User: The target is a DUF1653 domain-containing protein from unclassified Caudoviricetes: MTNNPITTSRVLHYKPRNTNYRMLHHNVKIKSSDGSWELGCVYQDKDSGNIYTRPYSMFDIGNWEIVK

The starting antibody Fv is: VH: EVQLVESGPGLVQPSQSLSITCTVSGFSLTKDEVHWVRQSPGKGLEWLGVIWSKGYTEYNAAFISRLSITKDNSKSQVFFKMNSLQPNDTAVYYCDREDDKTYIIDYWGQGTLVTVSA VL: DVLMTQSPLSLPVSLGDQASISCRSSQTVVNSKGDNWVEWYLQKPGQSPKLLIYKASNRFYGVPDRFSGSGSGTDFTLKISRVEAEDLGVYYCFQDFSLPLTFGGGTKLEIK

Folding the sequences together gives this model.
């Protein structure tokens, strides 16, 4: 299994938009259109309040930083 | 000036519930987070949980089965409730501010002593 | 859980001495940018804790420059270059990187 530090993160920063996110849920199962399941997370933009979900595999390390 | 003031019952009987109100001023609950921490002679300082600006909570796993944190943004109040108190829950209970820009816990209330009778 | 281990538990000093307090975490508390999520608090007798140092090395507003913090990763130090009477009390380190958030056991700075 991967040692992905995002799986225990509490706050993320997205560099391209200079936006910060609170992690609401970790280790959620996300079903893809091909019928497979991936683990991912649910997170919230600290400013807008918009809620997003994404598999852990879709976090590009170059664009995302772990704040804590 | 950032201030937090805890208001609690002082004395609680065993097996009863504890309710503490944290009244805040000098910052907005719609932007900043509020943490709860207790201090006891036996266990020192223990982090209990946090309520975020958007209302979501995180609890210390040791307390999650009996702890509930809520708030009323318009009243600048955060509510702490813990069930099934026992004598080893005797402690000073604090509410603390986390600044929404720095993510640092920078200001503490004066604390309120809660004694659970033996 | 991240264990924060402070030493010494008690630090007797004379006024004007330098004091040094150690804190070690059982796991790393540094993010990928090099930010160390460690704070130092001072609790004077009869008071609530007050923030002194954030992110291991930054003095909070109003904290005298005789206080300095250093360290990285798992090993952190608080130094007081010249202890004054107002510096007496219990010092706590704290990590705000991993849940649950955890405090050190405290170091009591007292007059010998």
């Amino acid at each position: 299994m991967t040692n992905n530090p995002i799986t225990t993160s509490r706050v993320l920063h997205y560099k391209p938009r200079n936006t910060n996110y609170r992690m609401l849920h970790h280790n959620v199962k996300i079903k893809s259109s091909d019928g497979s399941w991936e683990l991912g997370c649910v997170y919230q933009d600290k400013d807008s309040g918009n809620i997003y979900t994404r598999p852990y595999s879709m976090f590009d390390i170059g664009n995302w930083e772990i704040v804590k | 000036e950032v201030q937090l003031v805890e208001s609690g019952p002082g004395l609680v009987q065993p097996s009863q519930s504890l309710s503490i109100t944290c009244t805040v001023s000098g910052f907005s609950l719609t932007k900043d987070e509020v943490h709860w921490v207790r201090q006891s002679p036996g266990k020192g300082l223990e982090w209990l949980g946090v309520i975020w600006s958007k209302g979501y909570t995180e609890y210390n796993a040791a307390f999650i089965s009996r702890l509930s944190i809520t708030k009323d943004n318009s009243k600048s109040q955060v509510f702490f409730k813990m069930n099934s108190l026992q004598p080893n829950d005797t402690a000073v209970y604090y509410c603390d501010r986390e600044d929404d820009k720095t993510y640092i816990i920078d200001y503490w209330g004066q604390g309120t002593l809660v004694t659970v009778s033996a | 859980d991240v264990l924060m281990t402070q030493s010494p538990l008690s630090l007797p000093v004379s006024l004007g001495d330098q004091a040094s307090i150690s804190c070690r975490s059982s796991q790393t508390v540094v993010n990928s940018k090099g930010d160390n999520w460690v704070e130092w608090y001072l609790q004077k007798p009869g008071q609530s804790p007050k923030l002194l140092i954030y992110k291991a090395s930054n003095r909070f507003y109003g904290v005298p420059d005789r206080f300095s913090g250093s360290g990285s990763g798992t090993d952190f130090t608080l130094k007081i270059s010249r202890v004054e009477a107002e510096d007496l009390g219990v010092y706590y380190c704290f990590q705000d990187f991993s849940l649950p958030l955890t405090f050190g056991g405290g170091t009591k700075l007292e007059i010998k």

Expert: All structures and binding outcomes here are computer predictions, not measurements.

User: Take H: and L: as the heavy and light chains, each numbered sequentially, and unprefixed residues as the target's. H:Trp52 rests against Arg22 and Leu24, and H:Tyr56 against Leu24. Is the binder improved by swapping H:tryptophan 52 to tyrosine and H:tyrosine 56 to asparagine?

Expert: It appears not; predicted binding hardly changes, so the start remains the parent sequence. H:Tyr52 keeps Arg22, but neither new residue packs against Leu24, suggesting that contact is dispensable.

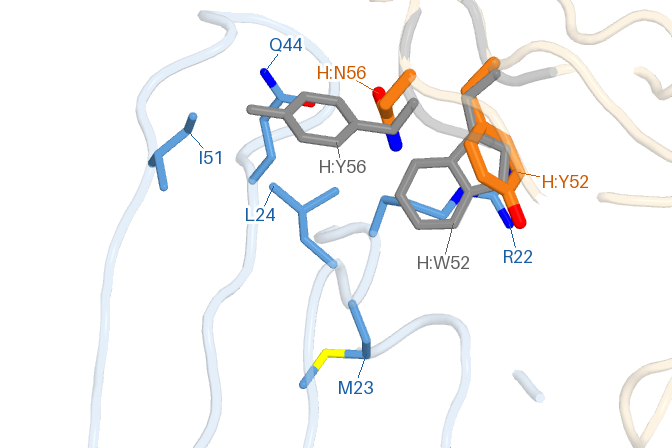
H:tryptophan 52 to tyrosine and H:tyrosine 56 to asparagine near Arg22 and Leu24, with old side chains gray, new ones orange and target residues blue. Throughout, dashed lines are the polar contacts of just the one model drawn; only those that persist from model to model count as bonds in the text.

User: H:Tyr103 contacts Val11, Lys46, Val67 and Lys68, while L:Asn31 hydrogen-bonds to the Ile66 and Val67 backbone. Is it correct that H:tyrosine 103 to phenylalanine with L:asparagine 31 to leucine outperforms the parent sequence?

Expert: Incorrect; it is predicted to underperform. H:Phe103 keeps most contacts, while L:Leu31 trades hydrogen bonds for packing against Ile66 and Lys68. That may be a poor exchange, though neither swap is isolated.

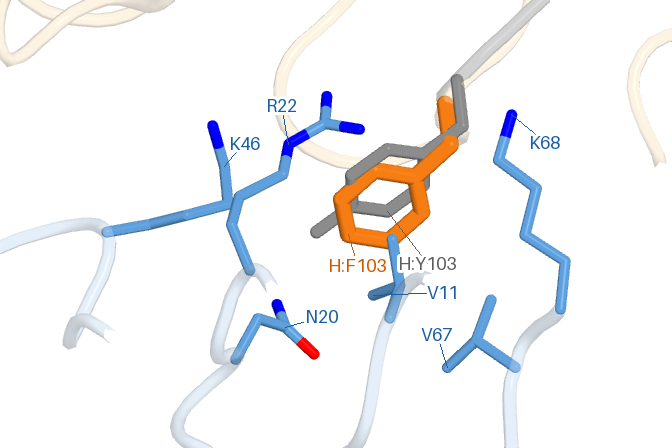
H:tyrosine 103 to phenylalanine among Val11, Asn20, Lys46 and Val67.

User: L:Asp96 forms salt bridges with Arg10 and Lys68, and L:Ser98 grazes Arg10. With L:aspartate 96 to glutamate and L:serine 98 to threonine, which way would binding move?

Expert: Downward, the prediction says. L:Glu96 keeps the Lys68 bridge but loses the Arg10 bridge, and L:Thr98 stays peripheral. The longer acid probably fits less well between these positive charges.

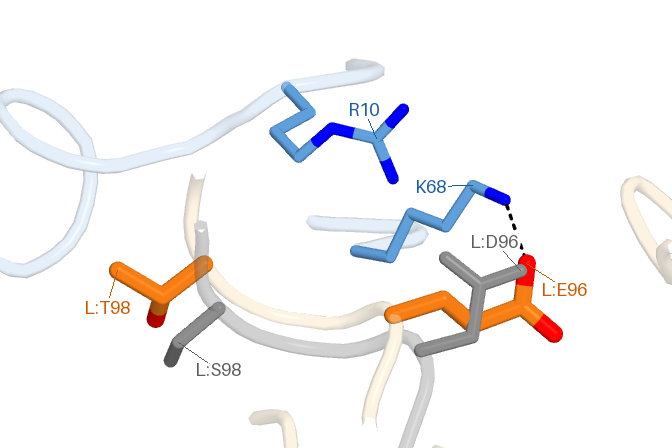
L:aspartate 96 to glutamate and L:serine 98 to threonine beside Arg10 and Lys68.

User: H:Asp100 only brushes Lys46. Is the binder improved by H:aspartate 100 to tyrosine?

Expert: It appears not; predicted binding worsens. The ring gains no real contact, and H:Glu33 stops packing against Arg22. The aspartate may attract this positively charged surface even from a distance.

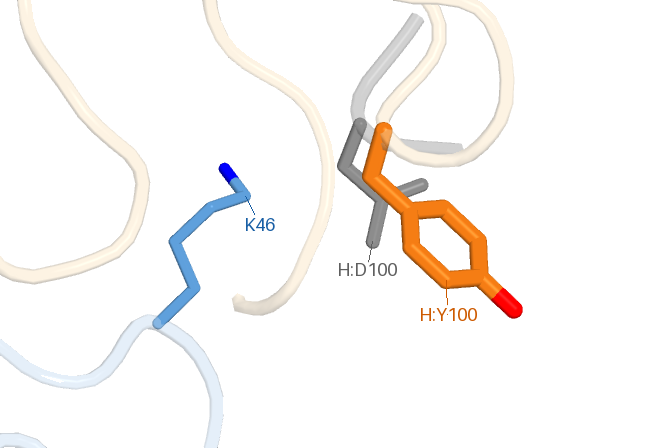
H:aspartate 100 to tyrosine near Lys46.

User: H:Trp52 still lies against Arg22 and Leu24. Is it correct that H:tryptophan 52 to leucine beats the parent sequence?

Expert: Correct; it is predicted to bind better and becomes the parent sequence. H:Leu52 keeps only Arg22, but H:Tyr56 now reaches Ile51 and H:Tyr103 hydrogen-bonds to Asn20. A smaller hydrophobic side chain may let the surrounding loops settle closer.

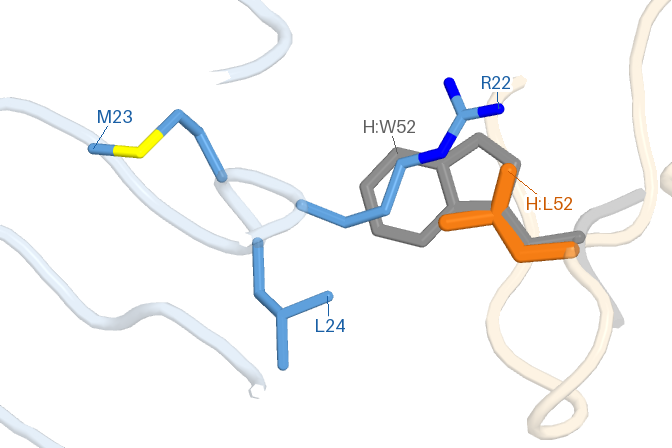
H:tryptophan 52 to leucine beside Arg22, Met23 and Leu24.

User: H:Glu58 skims Leu24, and L:Asn31 bonds to the Ile66 and Val67 backbone. If the parent sequence acquires H:glutamate 58 to glutamine and L:asparagine 31 to phenylalanine, where would binding go?

Expert: Upward, by prediction, and both swaps carry forward. H:Gln58 hydrogen-bonds to the Met23 backbone, and L:Phe31 spreads across Pro5, Thr8, Ser9, Ile66 and Lys68, although L:Lys33 loses a salt bridge to Glu65. The ring covers more than leucine does, perhaps repaying the lost hydrogen bonds, but either swap could supply the gain.

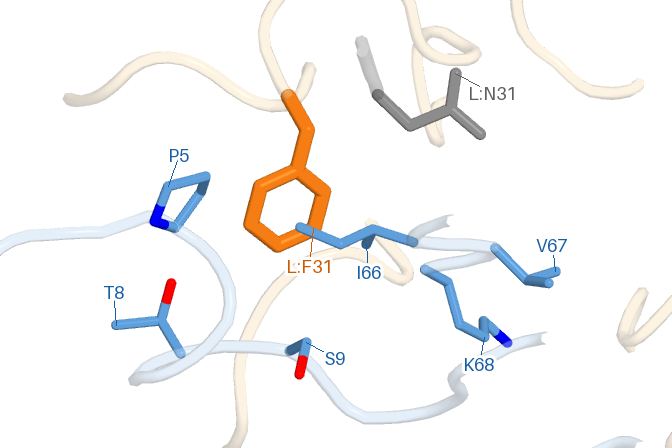
L:asparagine 31 to phenylalanine among Pro5, Thr8, Ser9, Ile66 and Lys68.

User: L:Phe31 now covers that patch, and L:Leu99 leans on Arg10. Is the binder improved by L:phenylalanine 31 to tyrosine and L:leucine 99 to tyrosine?

Expert: It appears not; modelled binding weakens. L:Tyr31 adds hydrogen bonds to Thr8 and Ser9, and L:Tyr99 still meets Arg10, so the contacts don't explain the decline. Stripping water from the hydroxyls or accommodating the extra bulk might be costly.

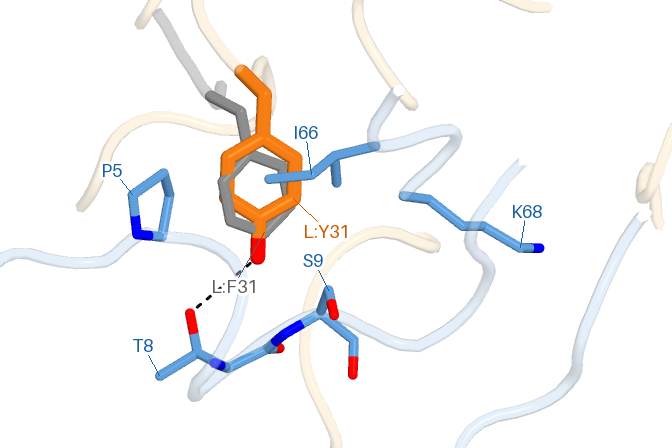
L:phenylalanine 31 to tyrosine near Pro5, Thr8 and Ser9.

User: L:Phe97 now scarcely reaches Arg10. Is it correct that L:phenylalanine 97 to leucine outperforms the parent sequence?

Expert: Incorrect; predicted performance is on par, and the swap is dropped. L:Leu97 meets Lys68, while H:Glu98 loses its bridge to that lysine. These changes may cancel.

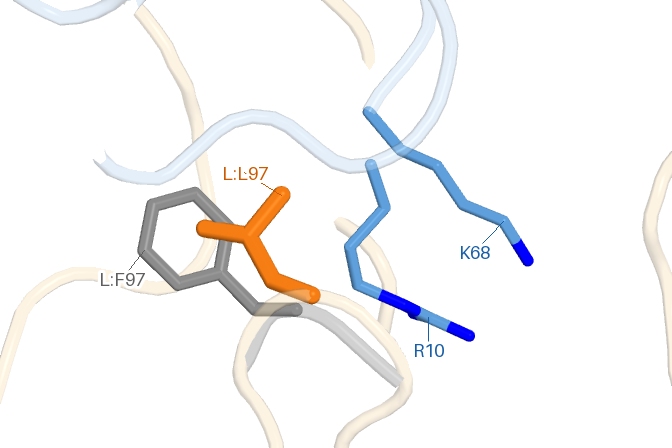
L:phenylalanine 97 to leucine beside Arg10 and Lys68.

User: H:Glu98 forms salt bridges with Arg22 and Lys68, as L:Asp96 does with Arg10 and Lys68. Which way would H:glutamate 98 to glutamine plus L:aspartate 96 to threonine move binding?

Expert: Sharply downward in the prediction. No reliable bound arrangement emerges, so the new contacts are unknown. Neutralizing both acids probably removes central charge pairing, though this step cannot apportion the loss.

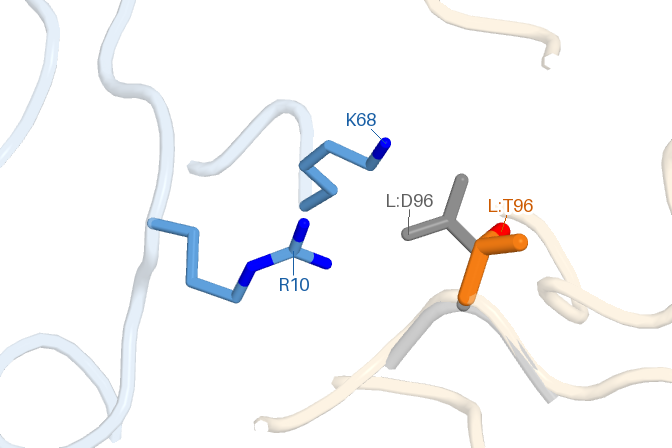
L:aspartate 96 to threonine near Arg10 and Lys68, with the variant overlaid on the earlier design's pose.

User: L:Phe97 grazes Arg10, and L:Leu99 packs against it. Is the binder improved by L:phenylalanine 97 to aspartate and L:leucine 99 to aspartate?

Expert: It appears not; computed binding worsens. L:Asp99 gains a salt bridge to Arg10, but L:Asp97 makes little contact, and packing at Gln44 and Ser9 is lost elsewhere. More acids near L:Asp96 may repel each other or poorly replace nonpolar contact.

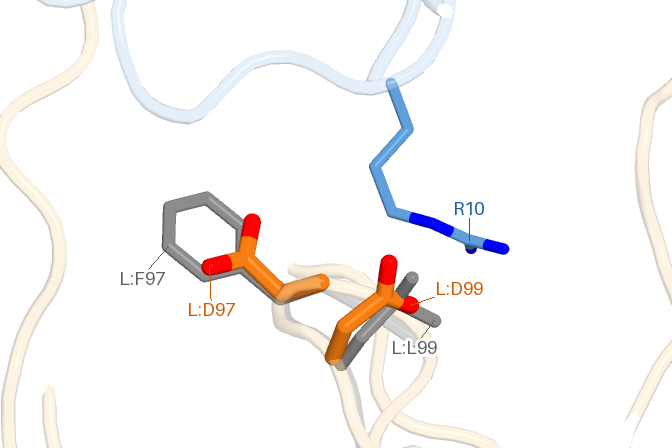
L:phenylalanine 97 to aspartate and L:leucine 99 to aspartate around Arg10.

User: H:Glu33 lies along Arg22 and pairs with both its charge and that of Lys46. Is it correct that H:glutamate 33 to aspartate beats the parent sequence?

Expert: Incorrect; the predictions are about level, so glutamate stays. The shorter H:Asp33 retains only the Arg22 bridge, which suggests that reaching Lys46 from here is optional.

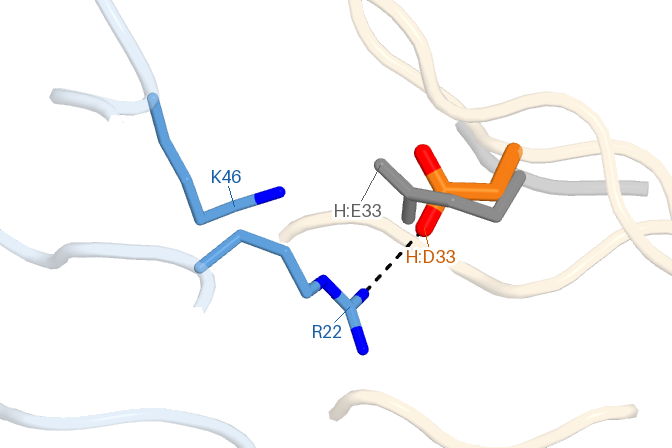
H:glutamate 33 to aspartate beside Arg22 and Lys46.

User: H:Glu33 bridges Arg22 and Lys46, while H:Tyr103 nestles among Val11, Arg22, Lys46, Val67 and Lys68 and bonds to Asn20. Where would binding go with H:glutamate 33 to aspartate and H:tyrosine 103 to aspartate?

Expert: Steeply downward, as modelled. H:Asp103 forms salt bridges with Arg22 and Lys46 but abandons Val11 and Val67. Since H:Asp33 alone changes little, losing the ring is the likely cause; charge seems no substitute for filling this partly hydrophobic site.

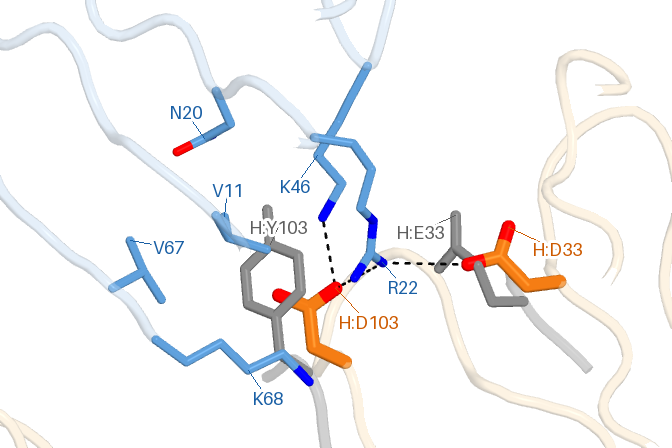
H:tyrosine 103 to aspartate and H:glutamate 33 to aspartate among Val11, Arg22, Lys46 and Val67.

User: H:Leu52 touches Arg22, and L:Asp96 bridges Arg10 and Lys68. Is the binder improved by H:leucine 52 to phenylalanine and L:aspartate 96 to serine?

Expert: It appears not; expected binding falls. H:Phe52 adds Leu24, while L:Ser96 offers hydrogen bonds without salt bridges. The bridges from H:Glu33 to Lys46 and H:Glu98 to Lys68 also disappear. Lost charge and renewed bulk could both contribute.

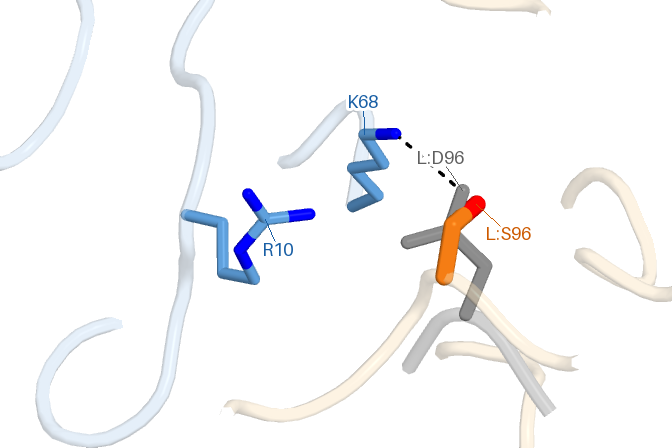
L:aspartate 96 to serine beside Arg10 and Lys68.

User: H:Ser53 brushes Lys46, and L:Phe31 covers Pro5, Thr8, Ser9, Ile66 and Lys68. Is it correct that H:serine 53 to threonine with L:phenylalanine 31 to histidine outperforms the parent sequence?

Expert: Incorrect; predicted binding is comparable, and neither is kept. H:Thr53 remains marginal, and L:His31 covers the patch except Pro5, though L:Trp37 lets go of Val67. Another flat ring apparently serves here.

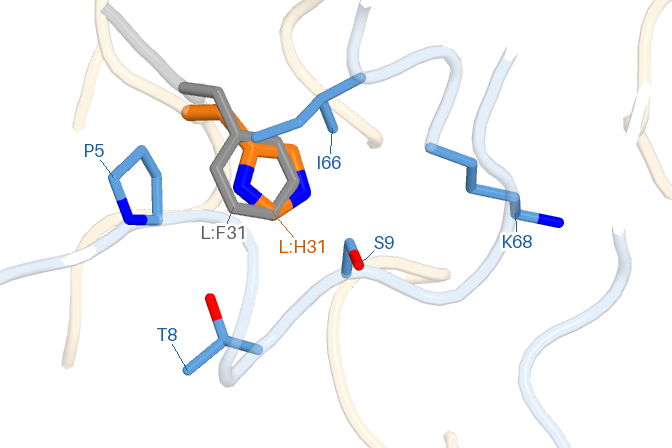
L:phenylalanine 31 to histidine among Pro5, Thr8, Ser9, Ile66 and Lys68.

User: L:Leu101 hardly contacts Arg10. Which way would L:leucine 101 to glutamine move binding?

Expert: Probably nowhere; the prediction stays flat and leucine remains. L:Gln101 is just as peripheral, which may explain the tolerance. Elsewhere, H:Tyr56 shifts from Gln44 and Ile51 to His25, and H:Glu98 loses its Lys68 bridge.

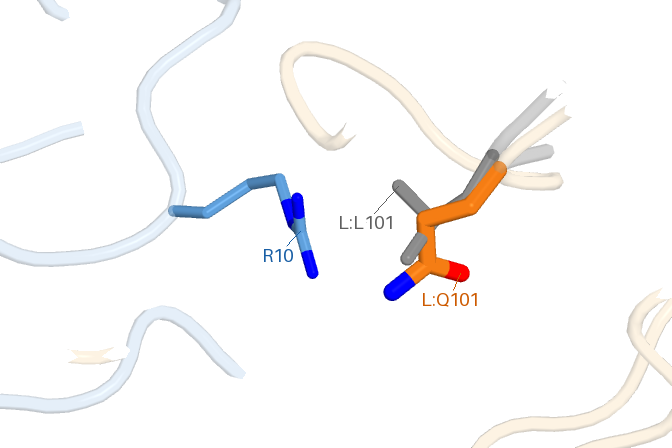
L:leucine 101 to glutamine near Arg10.

User: H:Leu52 rests on Arg22, and H:Glu98 bridges Arg22 and Lys68. Is the binder improved by H:leucine 52 to tryptophan and H:glutamate 98 to aspartate?

Expert: It appears not; predicted binding worsens greatly. H:Trp52 still meets Arg22, but H:Asp98 holds no lasting contact, and hydrogen bonds to Asn20 and Val67 vanish elsewhere. This step undoes an earlier gain, and an acid too short to reach its partners probably compounds that.

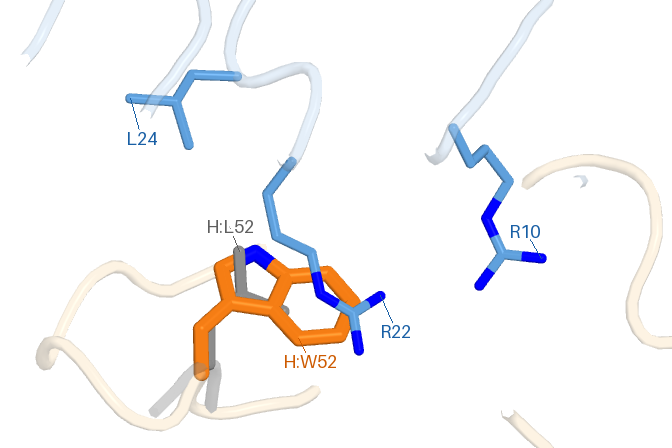
H:leucine 52 to tryptophan with Arg10, Arg22 and Leu24.

User: H:Ser53 skims Lys46, while H:Tyr103 fills the site by Val11 and Val67 and bonds to Asn20. Is it correct that H:serine 53 to asparagine with H:tyrosine 103 to phenylalanine beats the parent sequence?

Expert: Correct; it is predicted to outperform it, and both swaps are kept. H:Asn53 hydrogen-bonds to the Lys46 backbone, and the H:Lys31 backbone also bonds to Lys46. H:Phe103 packs against Asn20 in place of the hydrogen bond and retains Val11, Lys46 and Val67. The new bonds may drive the gain, but neither swap is tested alone. The result also hints that L:Leu31 is the liability in the second step.

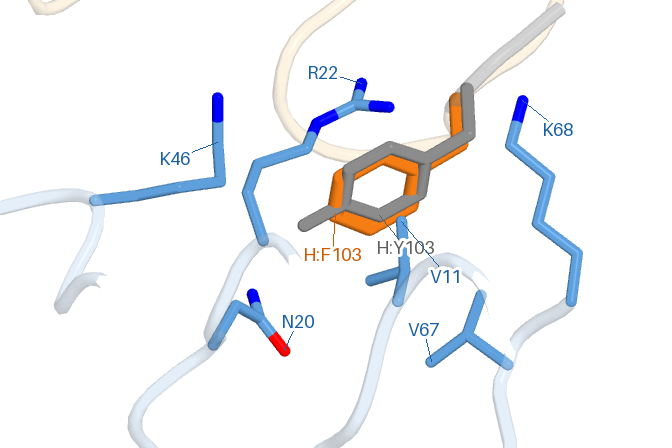
H:tyrosine 103 to phenylalanine with Val11, Asn20, Lys46, Val67 and Lys68.

User: Which design comes out best overall?

Expert: The latest parent sequence, predicted to bind far better than the start and with a confidently modelled interface. It carries H:Leu52, H:Asn53, H:Gln58, H:Phe103 and L:Phe31.

Its sequence is: VH: EVQLVESGPGLVQPSQSLSITCTVSGFSLTKDEVHWVRQSPGKGLEWLGVILNKGYTQYNAAFISRLSITKDNSKSQVFFKMNSLQPNDTAVYYCDREDDKTFIIDYWGQGTLVTVSA VL: DVLMTQSPLSLPVSLGDQASISCRSSQTVVFSKGDNWVEWYLQKPGQSPKLLIYKASNRFYGVPDRFSGSGSGTDFTLKISRVEAEDLGVYYCFQDFSLPLTFGGGTKLEIK

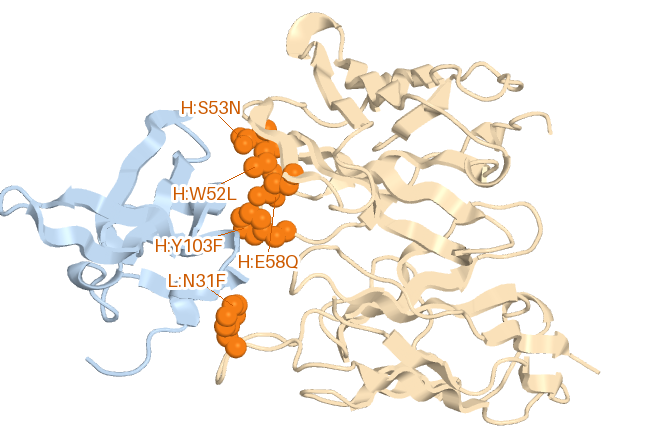
The whole final complex, with the target pale blue, the binder pale orange and side chains that differ from the start as orange spheres.

User: What does this target want from a binder?

Expert: The predictions favor well-placed acids facing Arg10, Arg22, Lys46 and Lys68. Length appears to matter, with aspartate preferred at L:96 and glutamate at H:98, although the evidence comes from paired swaps. H:33 accepts either acid, and H:100 does better as aspartate than tyrosine.

They also favor an aromatic ring at H:103 against Val11 and Val67, phenylalanine or perhaps histidine at L:31 over Ser9 and Ile66, and a compact leucine at H:52 against Arg22. Asparagine at H:53 may help by reaching the Lys46 backbone, while L:97 and L:101 tolerate some change.

They argue against neutralizing or resizing the central acids, restoring bulk at H:52, and replacing packing side chains with aspartate simply because the target surface is positive. New salt bridges or hydrogen bonds do not by themselves ensure better predicted binding.